Changing a minibinder against a bacterial phosphoesterase

The target was a bacterial phosphoesterase.

Target sequence: MKSIGVLSDTHGYLDERIFDHFANCDEIWHAGDIGSVEIIGQLQAFKPTRIVYGNIDTPQVRALTHENLHFEVEGFRVWITHIGGAPPRYNPQVMPVLKSNTPDIFVCGHSHILRVIRDKALNNMLYINPGAAGREGFHKFRTLLRFNLHEGLISQMEAIELGKRGVVYND

Starting minibinder: QEVIEIIKASGGEIFEVIDKILERRGLSPDYELLVLPLRENEYLVIVKTSGQFYELILRREGDYYYLLSFRRVEESESRFSRYKR

The predicted pose of the binder on its target:
């Protein structure tokens, strides 16, 4: 069993409560628009990480990350990339690959819209966008996702609301 | 409190649970899902299918889910509205 924490679109702001929400996760996936090298370091010091860059990321951030990640975990084939679109209209650069080599889990960010969809047309592929965890954009709330992967099963799929986009929590 | 339905899901697999609940009600198997923790082992589940929005409350005990609430809601009342524009 592997517990996964998923976030995206931090845009240079990493809410410290993320570490509490992901404390029992085995690894962290970041779907791009990280916004700083410091965030990469904070995540890597916390847990094993899989990080792609997004369209706002500097050359320094891009050099430490990847445009695309393809990997296997707990019997799942996973693809993480920042600009994926959404069903039924995936990014034209992504759609041919989704059709020819469909992953079990496809993770993207960019839209800042929290979505969890079983795409029946793509062999029940799980489409995930964790929404935005950062303070920049048009989203109303900052969000995370977490779930467990175990031998081809997905359990404990949970959306976590961090708070309103512009609100800083002082504890 | 009152249990509307009991669903067994292998390994507590949430998509199997939602599939069964929707099937038993004749609702479309093509859906979007949000699962929000309410309290220990209890979840607020929002399902969007065929342009309709449903709010469920599920309690998990091992491989069993207990459906405690099932109601149709308007889009503006659903938690989906918080995460869209």
């Amino acid at each position: 069993m592997k517990s996964i924490g998923v976030l995206s679109d931090t845009h240079g702001y990493l809410d410290e409560r993320i570490f509490d929400h992901f404390a029992n996760c085995d690894e962290i996936w970041h779907a791009g628009d990280i916004g700083s090298v410091e965030i990469i370091g904070q995540l890597q010091a916390f847990k094993p990480t899989r990080i792609v860059y997004g369209n706002i990321d500097t050359p320094q951030v891009r050099a430490l990350t990847h445009e695309n990640l393809h990997f296997e975990v707990e019997g799942f084939r996973v693809w993480i990339t920042h600009i994926g679109g959404a069903p039924p209209r995936y990014n034209p650069q992504v759609m041919p690959v989704l059709k020819s080599n469909t992953p079990d889990i496809f993770v993207c960010g960019h839209s800042h819209i929290l979505r969890v969809i079983r795409d029946k047309a793509l062999n029940n592929m799980l489409y995930i966008n964790p929404g935005a965890a950062g303070r920049e954009g048009f989203h109303k709330f900052r969000t995370l996702l977490r779930f467990n992967l175990h031998e081809g099963l997905i359990s404990q799929m949970e959306a976590i609301e961090l708070g309103k986009r512009g609100v800083v929590y002082n504890d | 409190q009152e249990v509307i339905e009991i669903i067994k899901a292998s390994g507590g697999e949430i998509f199997e649970v939602i599939d069964k609940i929707l099937e038993r009600r004749g609702l479309s198997p093509d859906y979007e899902l949000l699962v929000l923790p309410l309290r220990e082992n209890e979840y607020l589940v929002i399902v969007k299918t065929s342009g309709q929005f449903y709010e469920l409350i599920l309690r998990r005990e091992g491989d069993y889910y207990y459906l405690l609430s099932f109601r149709r809601v308007e889009e503006s009342e659903s938690r989906f509205s918080r995460y869209k524009r």

All structures and effects described here were computed, not measured experimentally.

1. I14V and E32M were made together. In the binder's first helix, Ile14 grazed target Ile154 and Met157, while Glu32, in strand 2, packed against target Arg115 and Ile117 and formed a salt bridge with the arginine. The pair was predicted to be very damaging. No reliable binding mode emerged, perhaps because methionine cannot pair with a charge, though I14V may have contributed.

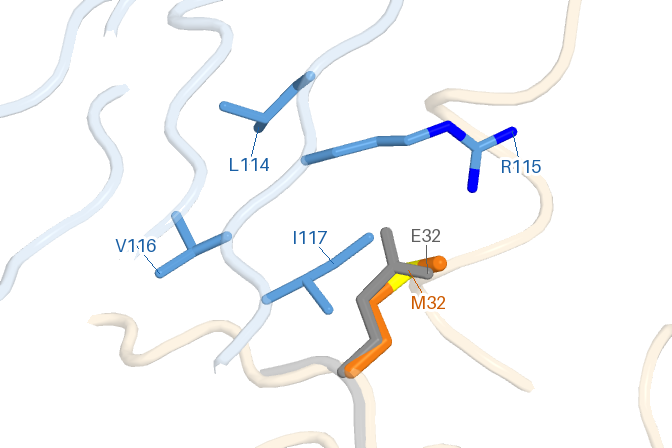
E32M near target Arg115 and Ile117, with the old side chain gray, the new one orange and target residues blue. Each close-up shows one of several predicted models, with close polar atoms joined by dashes; the text goes by what most predictions agree on, which may be fewer bonds.

2. E13D shortened a binder loop residue that salt-bridged target Arg118 and lay against Leu153 and Ile154. Predicted binding was improved, making this the current lead. Asp13 stayed on target Leu153 and hydrogen-bonded to the Ile154 backbone, while binder Asp19 took over the bridge to Arg118. The shorter acid apparently added a hydrogen bond without leaving the arginine unpaired.

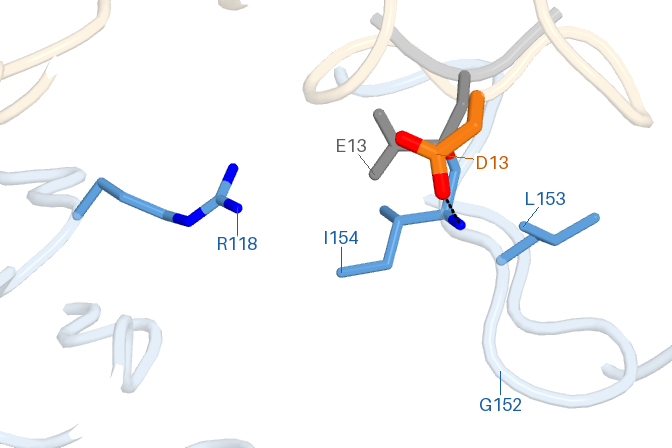
E13D with target Arg118, Leu153 and Ile154.

3. F15V was combined with D30S. The binder's helical Phe15 covered target Val116, Arg118, Leu126, Ile154 and Met157, and its loop residue Asp30 rested on Lys120. This variant was predicted to bind much more tightly and became the current lead. Val15 touched only target Arg118 and Ile154, Ser30 hydrogen-bonded to the Arg118 backbone, and binder Asp19 now also packed against that arginine. Less bulk may have let the helix settle, but neither change was tested alone.

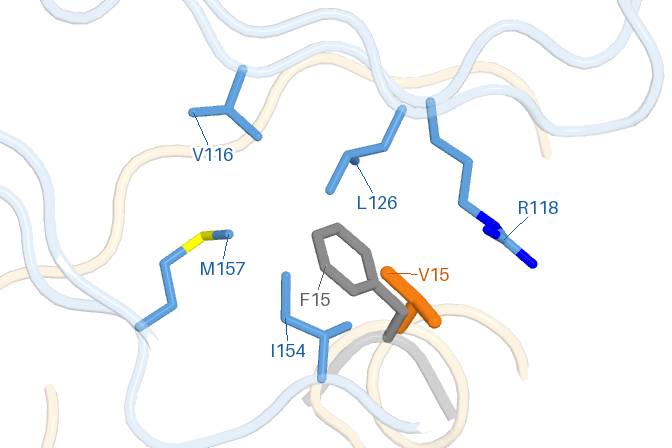
F15V with target Val116, Arg118, Leu126, Ile154 and Met157.

4. P37I replaced a proline in binder strand 2 that sat against target Glu158. It was predicted to be strongly deleterious. The complex could not be modelled with confidence, and the proline's contacts did not explain why.

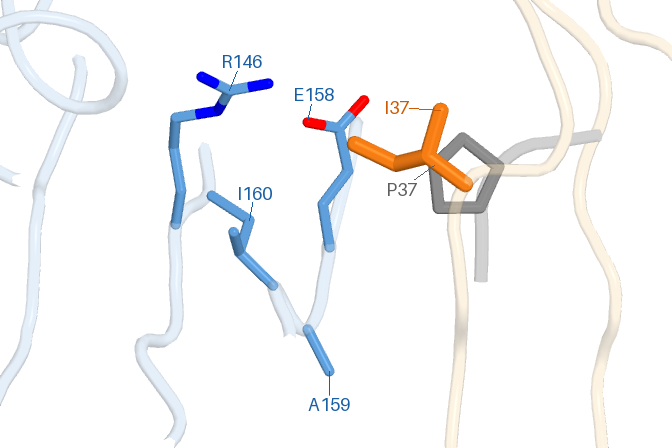
P37I beside target Glu158 and Ala159.

5. L34W enlarged a strand 2 residue of the binder that only brushed target Leu114 and Ala159. Predicted binding was sharply reduced. No dependable complex formed, suggesting that a lightly touching residue may still have little room to grow.

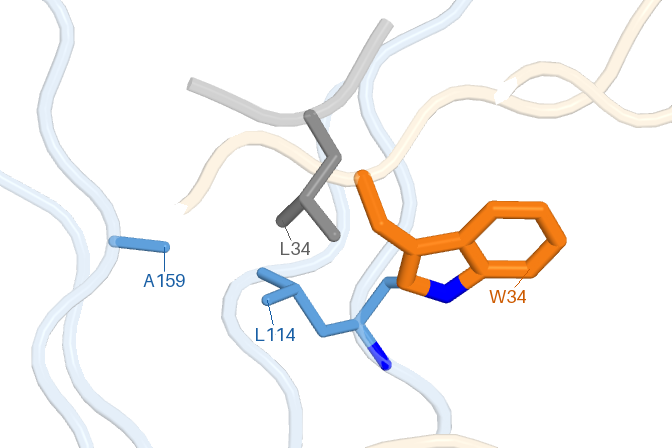
L34W with target Leu114 and Ala159.

6. S10L and G11S altered a binder loop. Both original residues skimmed target Leu153, and Gly11 also brushed Ser155. Together they were predicted to be highly damaging. The binder's placement became uncertain, possibly because the loop needed small residues or glycine's flexibility.

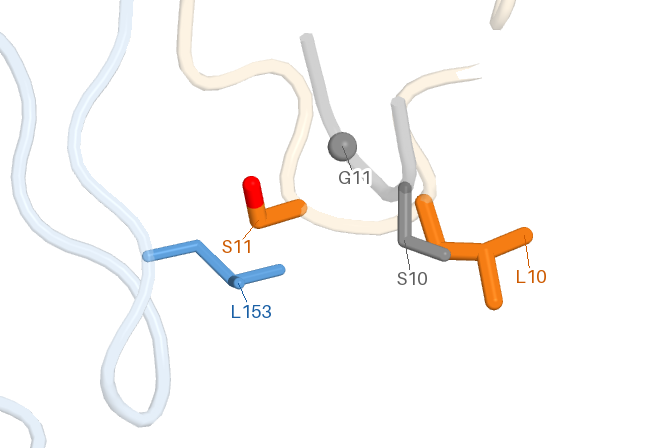
G11S and S10L near target Leu153, overlaid on the earlier pose.

7. L36R came with R82E. Binder Leu36, in strand 2, lay on target Ala159, while Arg82, in helix 2, packed on Phe141 and salt-bridged Glu161. Far weaker binding was predicted. There was no trustworthy model to inspect, but a charge on a nonpolar contact and an acid facing target Glu161 were both plausible causes.

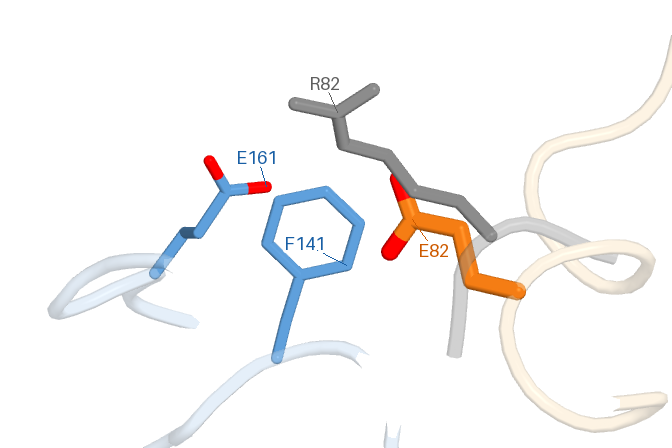
R82E with target Phe141 and Glu161, overlaid on the earlier pose.

8. V15L and E32D lengthened the binder residue touching target Arg118 and Ile154 and shortened the acid contacting Arg115 and Ile117. The variant was predicted to bind much more weakly. Leu15 reached target Leu126 but left Ile154, and Asp32 kept the salt bridge. Hydrogen bonds from binder Asp13 to target Ile154 and from binder Arg60 to target Gln156 disappeared, so either length change may have disturbed the surrounding fit.

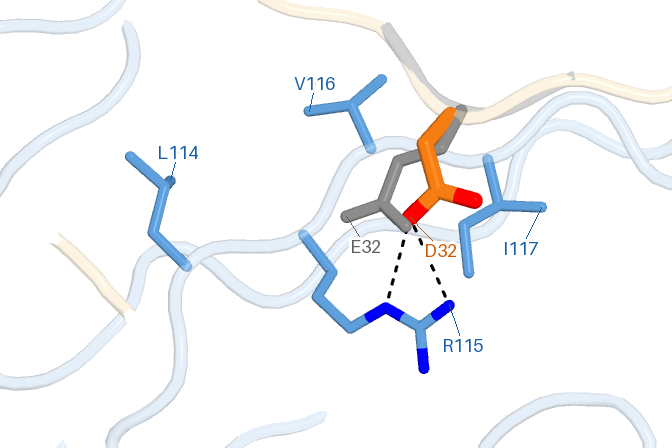
E32D with target Arg115 and Ile117.

9. Y31W, E32N and L36A all fell in binder strand 2. Tyr31 packed on target Arg118 and paired with its backbone, Glu32 bridged to Arg115, and Leu36 covered Ala159. The combination was predicted to be severely deleterious. It gave no credible binding mode, which could reflect the larger ring, the lost charge or the smaller nonpolar side chain.

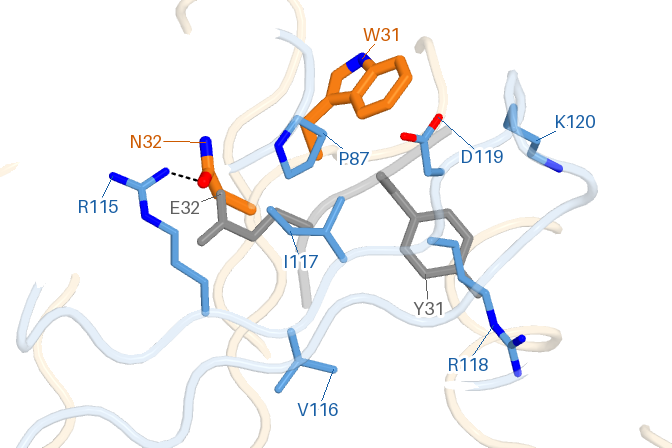
Y31W and E32N along target Arg115 to Lys120.

10. E32I was joined by E61D and R71K. Of these binder residues, only Glu32 made steady target contacts, with Arg115 and Ile117; the others sat in strands 4 and 5. Predicted binding dropped steeply. The model was unreliable, as with the earlier uncharged replacements for Glu32, which pointed to the salt bridge without isolating it.

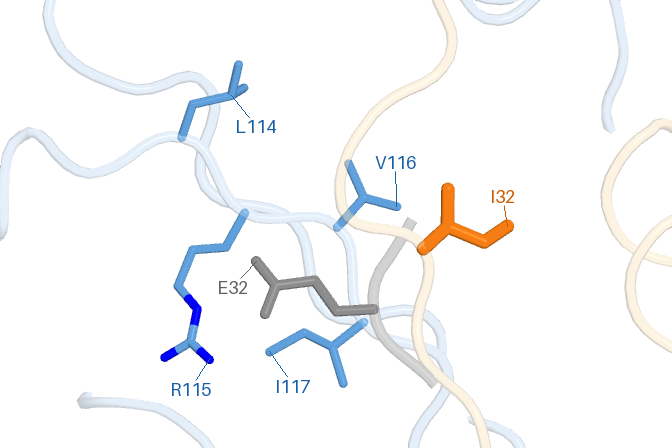
E32I near target Arg115 and Ile117, overlaid on the earlier pose.

11. L36K alone replaced the binder leucine resting on target Ala159. This change was predicted to be very damaging. No convincing complex remained, probably because a charged side chain suited this nonpolar spot poorly, as L36R had also suggested.

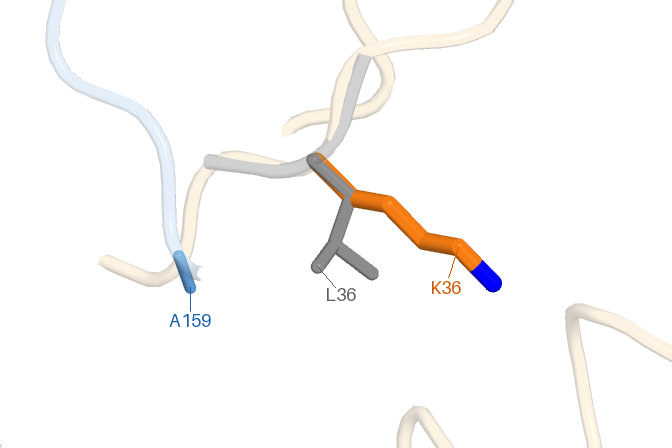
L36K beside target Ala159, overlaid on the earlier pose.

12. Y31M, P37N and R85D changed binder residues that packed on target Arg118, Glu158 and Ile113, respectively, the last from the binder's tail. Predicted binding was greatly reduced. Without a reliable structure, the effects of losing the ring, replacing the proline and reversing the terminal charge could not be separated.

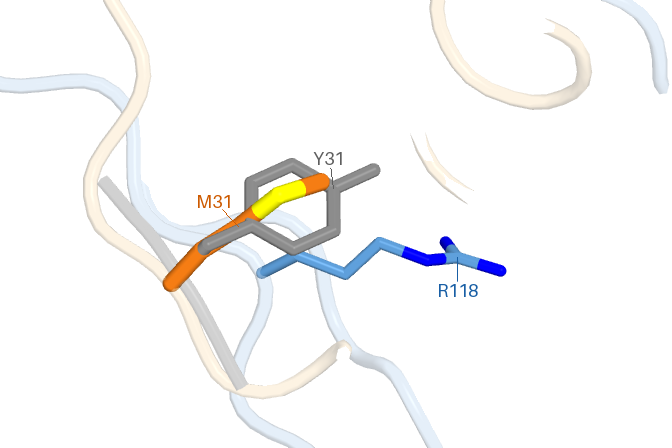
Y31M beside target Arg118, overlaid on the earlier pose.

13. V15L, P37L and R82H were combined. Binder Val15 touched target Arg118 and Ile154, Pro37 touched Glu158, and Arg82 engaged Phe141 and Glu161. The variant was predicted to bind more weakly. Leu37 stayed on target Glu158, but Leu15 again left Ile154, and His82, still on Phe141, offered Glu161 a hydrogen bond in place of a salt bridge. Binder Ser30 also lost its hydrogen bond to target Arg118. Several small losses may have added up.

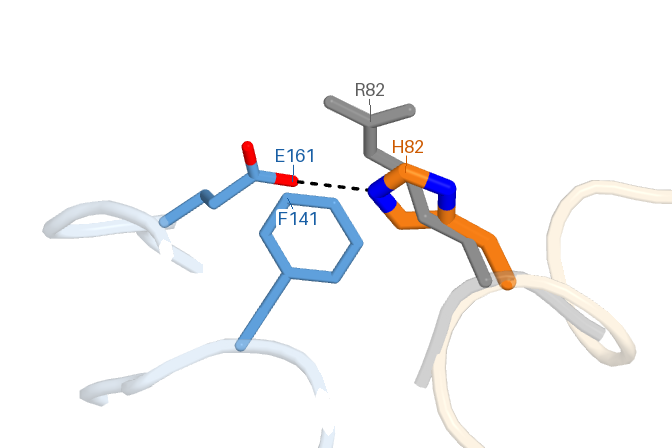
R82H with target Phe141 and Glu161.

14. L34Y put a ring where binder Leu34 lightly touched target Leu114 and Ala159. It was predicted to be strongly deleterious. Like tryptophan, tyrosine left no dependable binding mode, supporting the inference that large aromatics did not fit here.

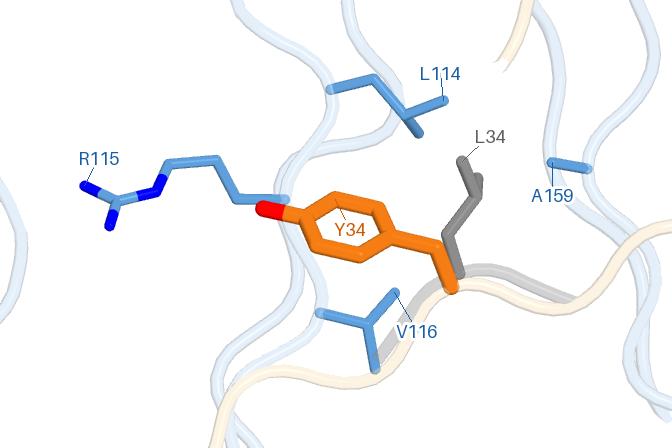
L34Y with target Leu114 and Ala159.

15. Y31D, L33F and Y83K came together. Binder Tyr31 and Leu33 packed on target Arg118 and Val116, respectively, and paired with their backbones. Tyr83, in helix 2, lay against target Leu114, Phe141, Thr143 and Glu161, hydrogen-bonding to the last. Predicted binding was reduced. The binder shifted, keeping both backbone pairings, and Phe33 reached target Met157. However, Asp31 no longer packed on Arg118, Lys83 made no lasting contact, and binder Ile14 lost its backbone bond to target Ile154. The missing tyrosine rings were a likely cost.

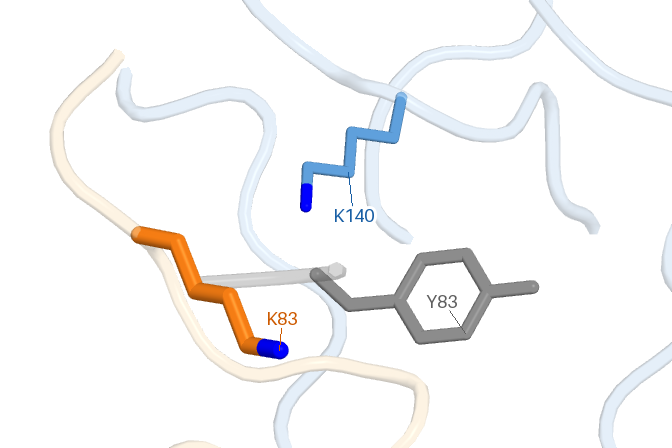
Y83K near target Lys140, with the old binder overlaid on the new pose.

16. L36F and P37R were made with I46A. Binder Leu36 and Pro37 lay on target Ala159 and Glu158, while Ile46, in strand 3, had no consistent target contact. The set was predicted to be advantageous and became the current lead. Phe36 and Arg37 kept the same partners, and binder Ile14 and Leu34 now packed on target Met157 and Leu114, although Tyr83 stopped packing on Glu161. A broader nonpolar face and a positive charge near Glu158 may have helped, but no salt bridge appeared there and no single change could be credited.

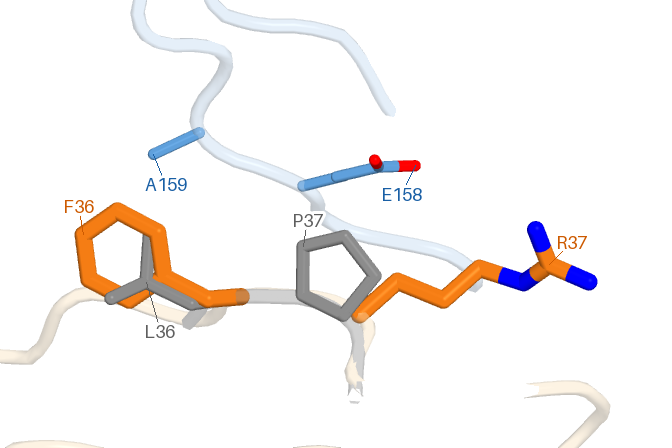
P37R and L36F with target Glu158 and Ala159.

17. Y31A and E32D trimmed the binder residues that engaged target Arg118 and the Arg115/Ile117 pair, respectively. Predicted binding was much reduced. Asp32 retained the salt bridge, but Ala31 only grazed the target and lost its backbone pairing with Arg118. Binder Ile14 also lost its packing and backbone bond with target Ile154. Removing the ring may have loosened the strand, though E32D had featured in a large predicted loss before.

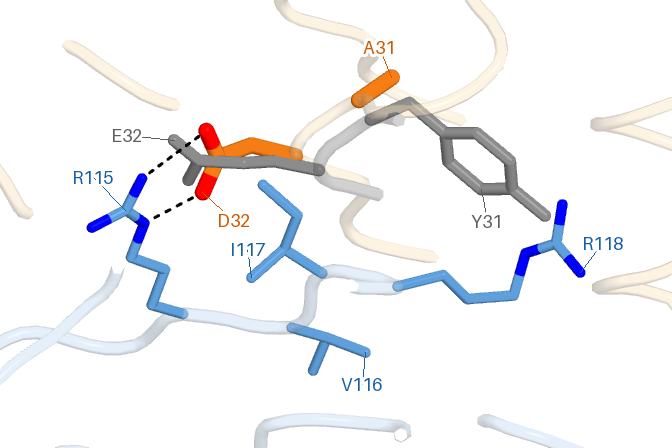
E32D and Y31A along target Arg115 to Arg118.

The best design was variant 16, carrying E13D, F15V, D30S, L36F, P37R and I46A. Its interface was modelled with confidence, and it was predicted to bind far more tightly than the starting minibinder.

Final sequence: QEVIEIIKASGGDIVEVIDKILERRGLSPSYELLVFRLRENEYLVAVKTSGQFYELILRREGDYYYLLSFRRVEESESRFSRYKR

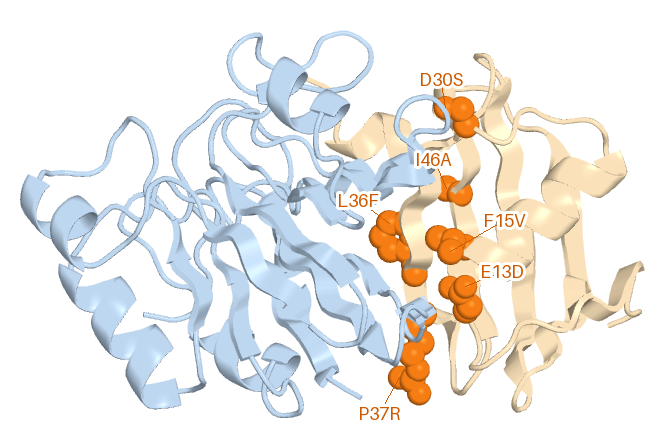
The final complex, with the target pale blue, the binder pale orange and side chains differing from the start as orange spheres.

The predictions favored a binder strand whose residues 31, 33 and 35 paired with the backbones of target Arg118, Val116 and Ala159. Along it, they favored tyrosine at 31 against Arg118, glutamate at 32 for Arg115, leucine at 34 against Leu114, and a sizeable nonpolar residue at 36 over Ala159. Arginine at 37 suited target Glu158, at least alongside L36F and I46A.

On one flank, the preferred binder had Asp13 and Ile14 bonded to the target Ile154 backbone, a compact Val15, and Asp19 paired with target Arg118. On the other, binder Arg82 and Tyr83 supplied packing against target Phe141 and polar partners for Glu161.

The clearest things to avoid, each predicted to be damaging alone, were large aromatics at binder position 34, lysine at 36 and isoleucine at 37. Evidence from combined changes also argued against enlarging residues 10, 11 or 15, and against replacing Tyr31, Glu32, Arg82 or Tyr83.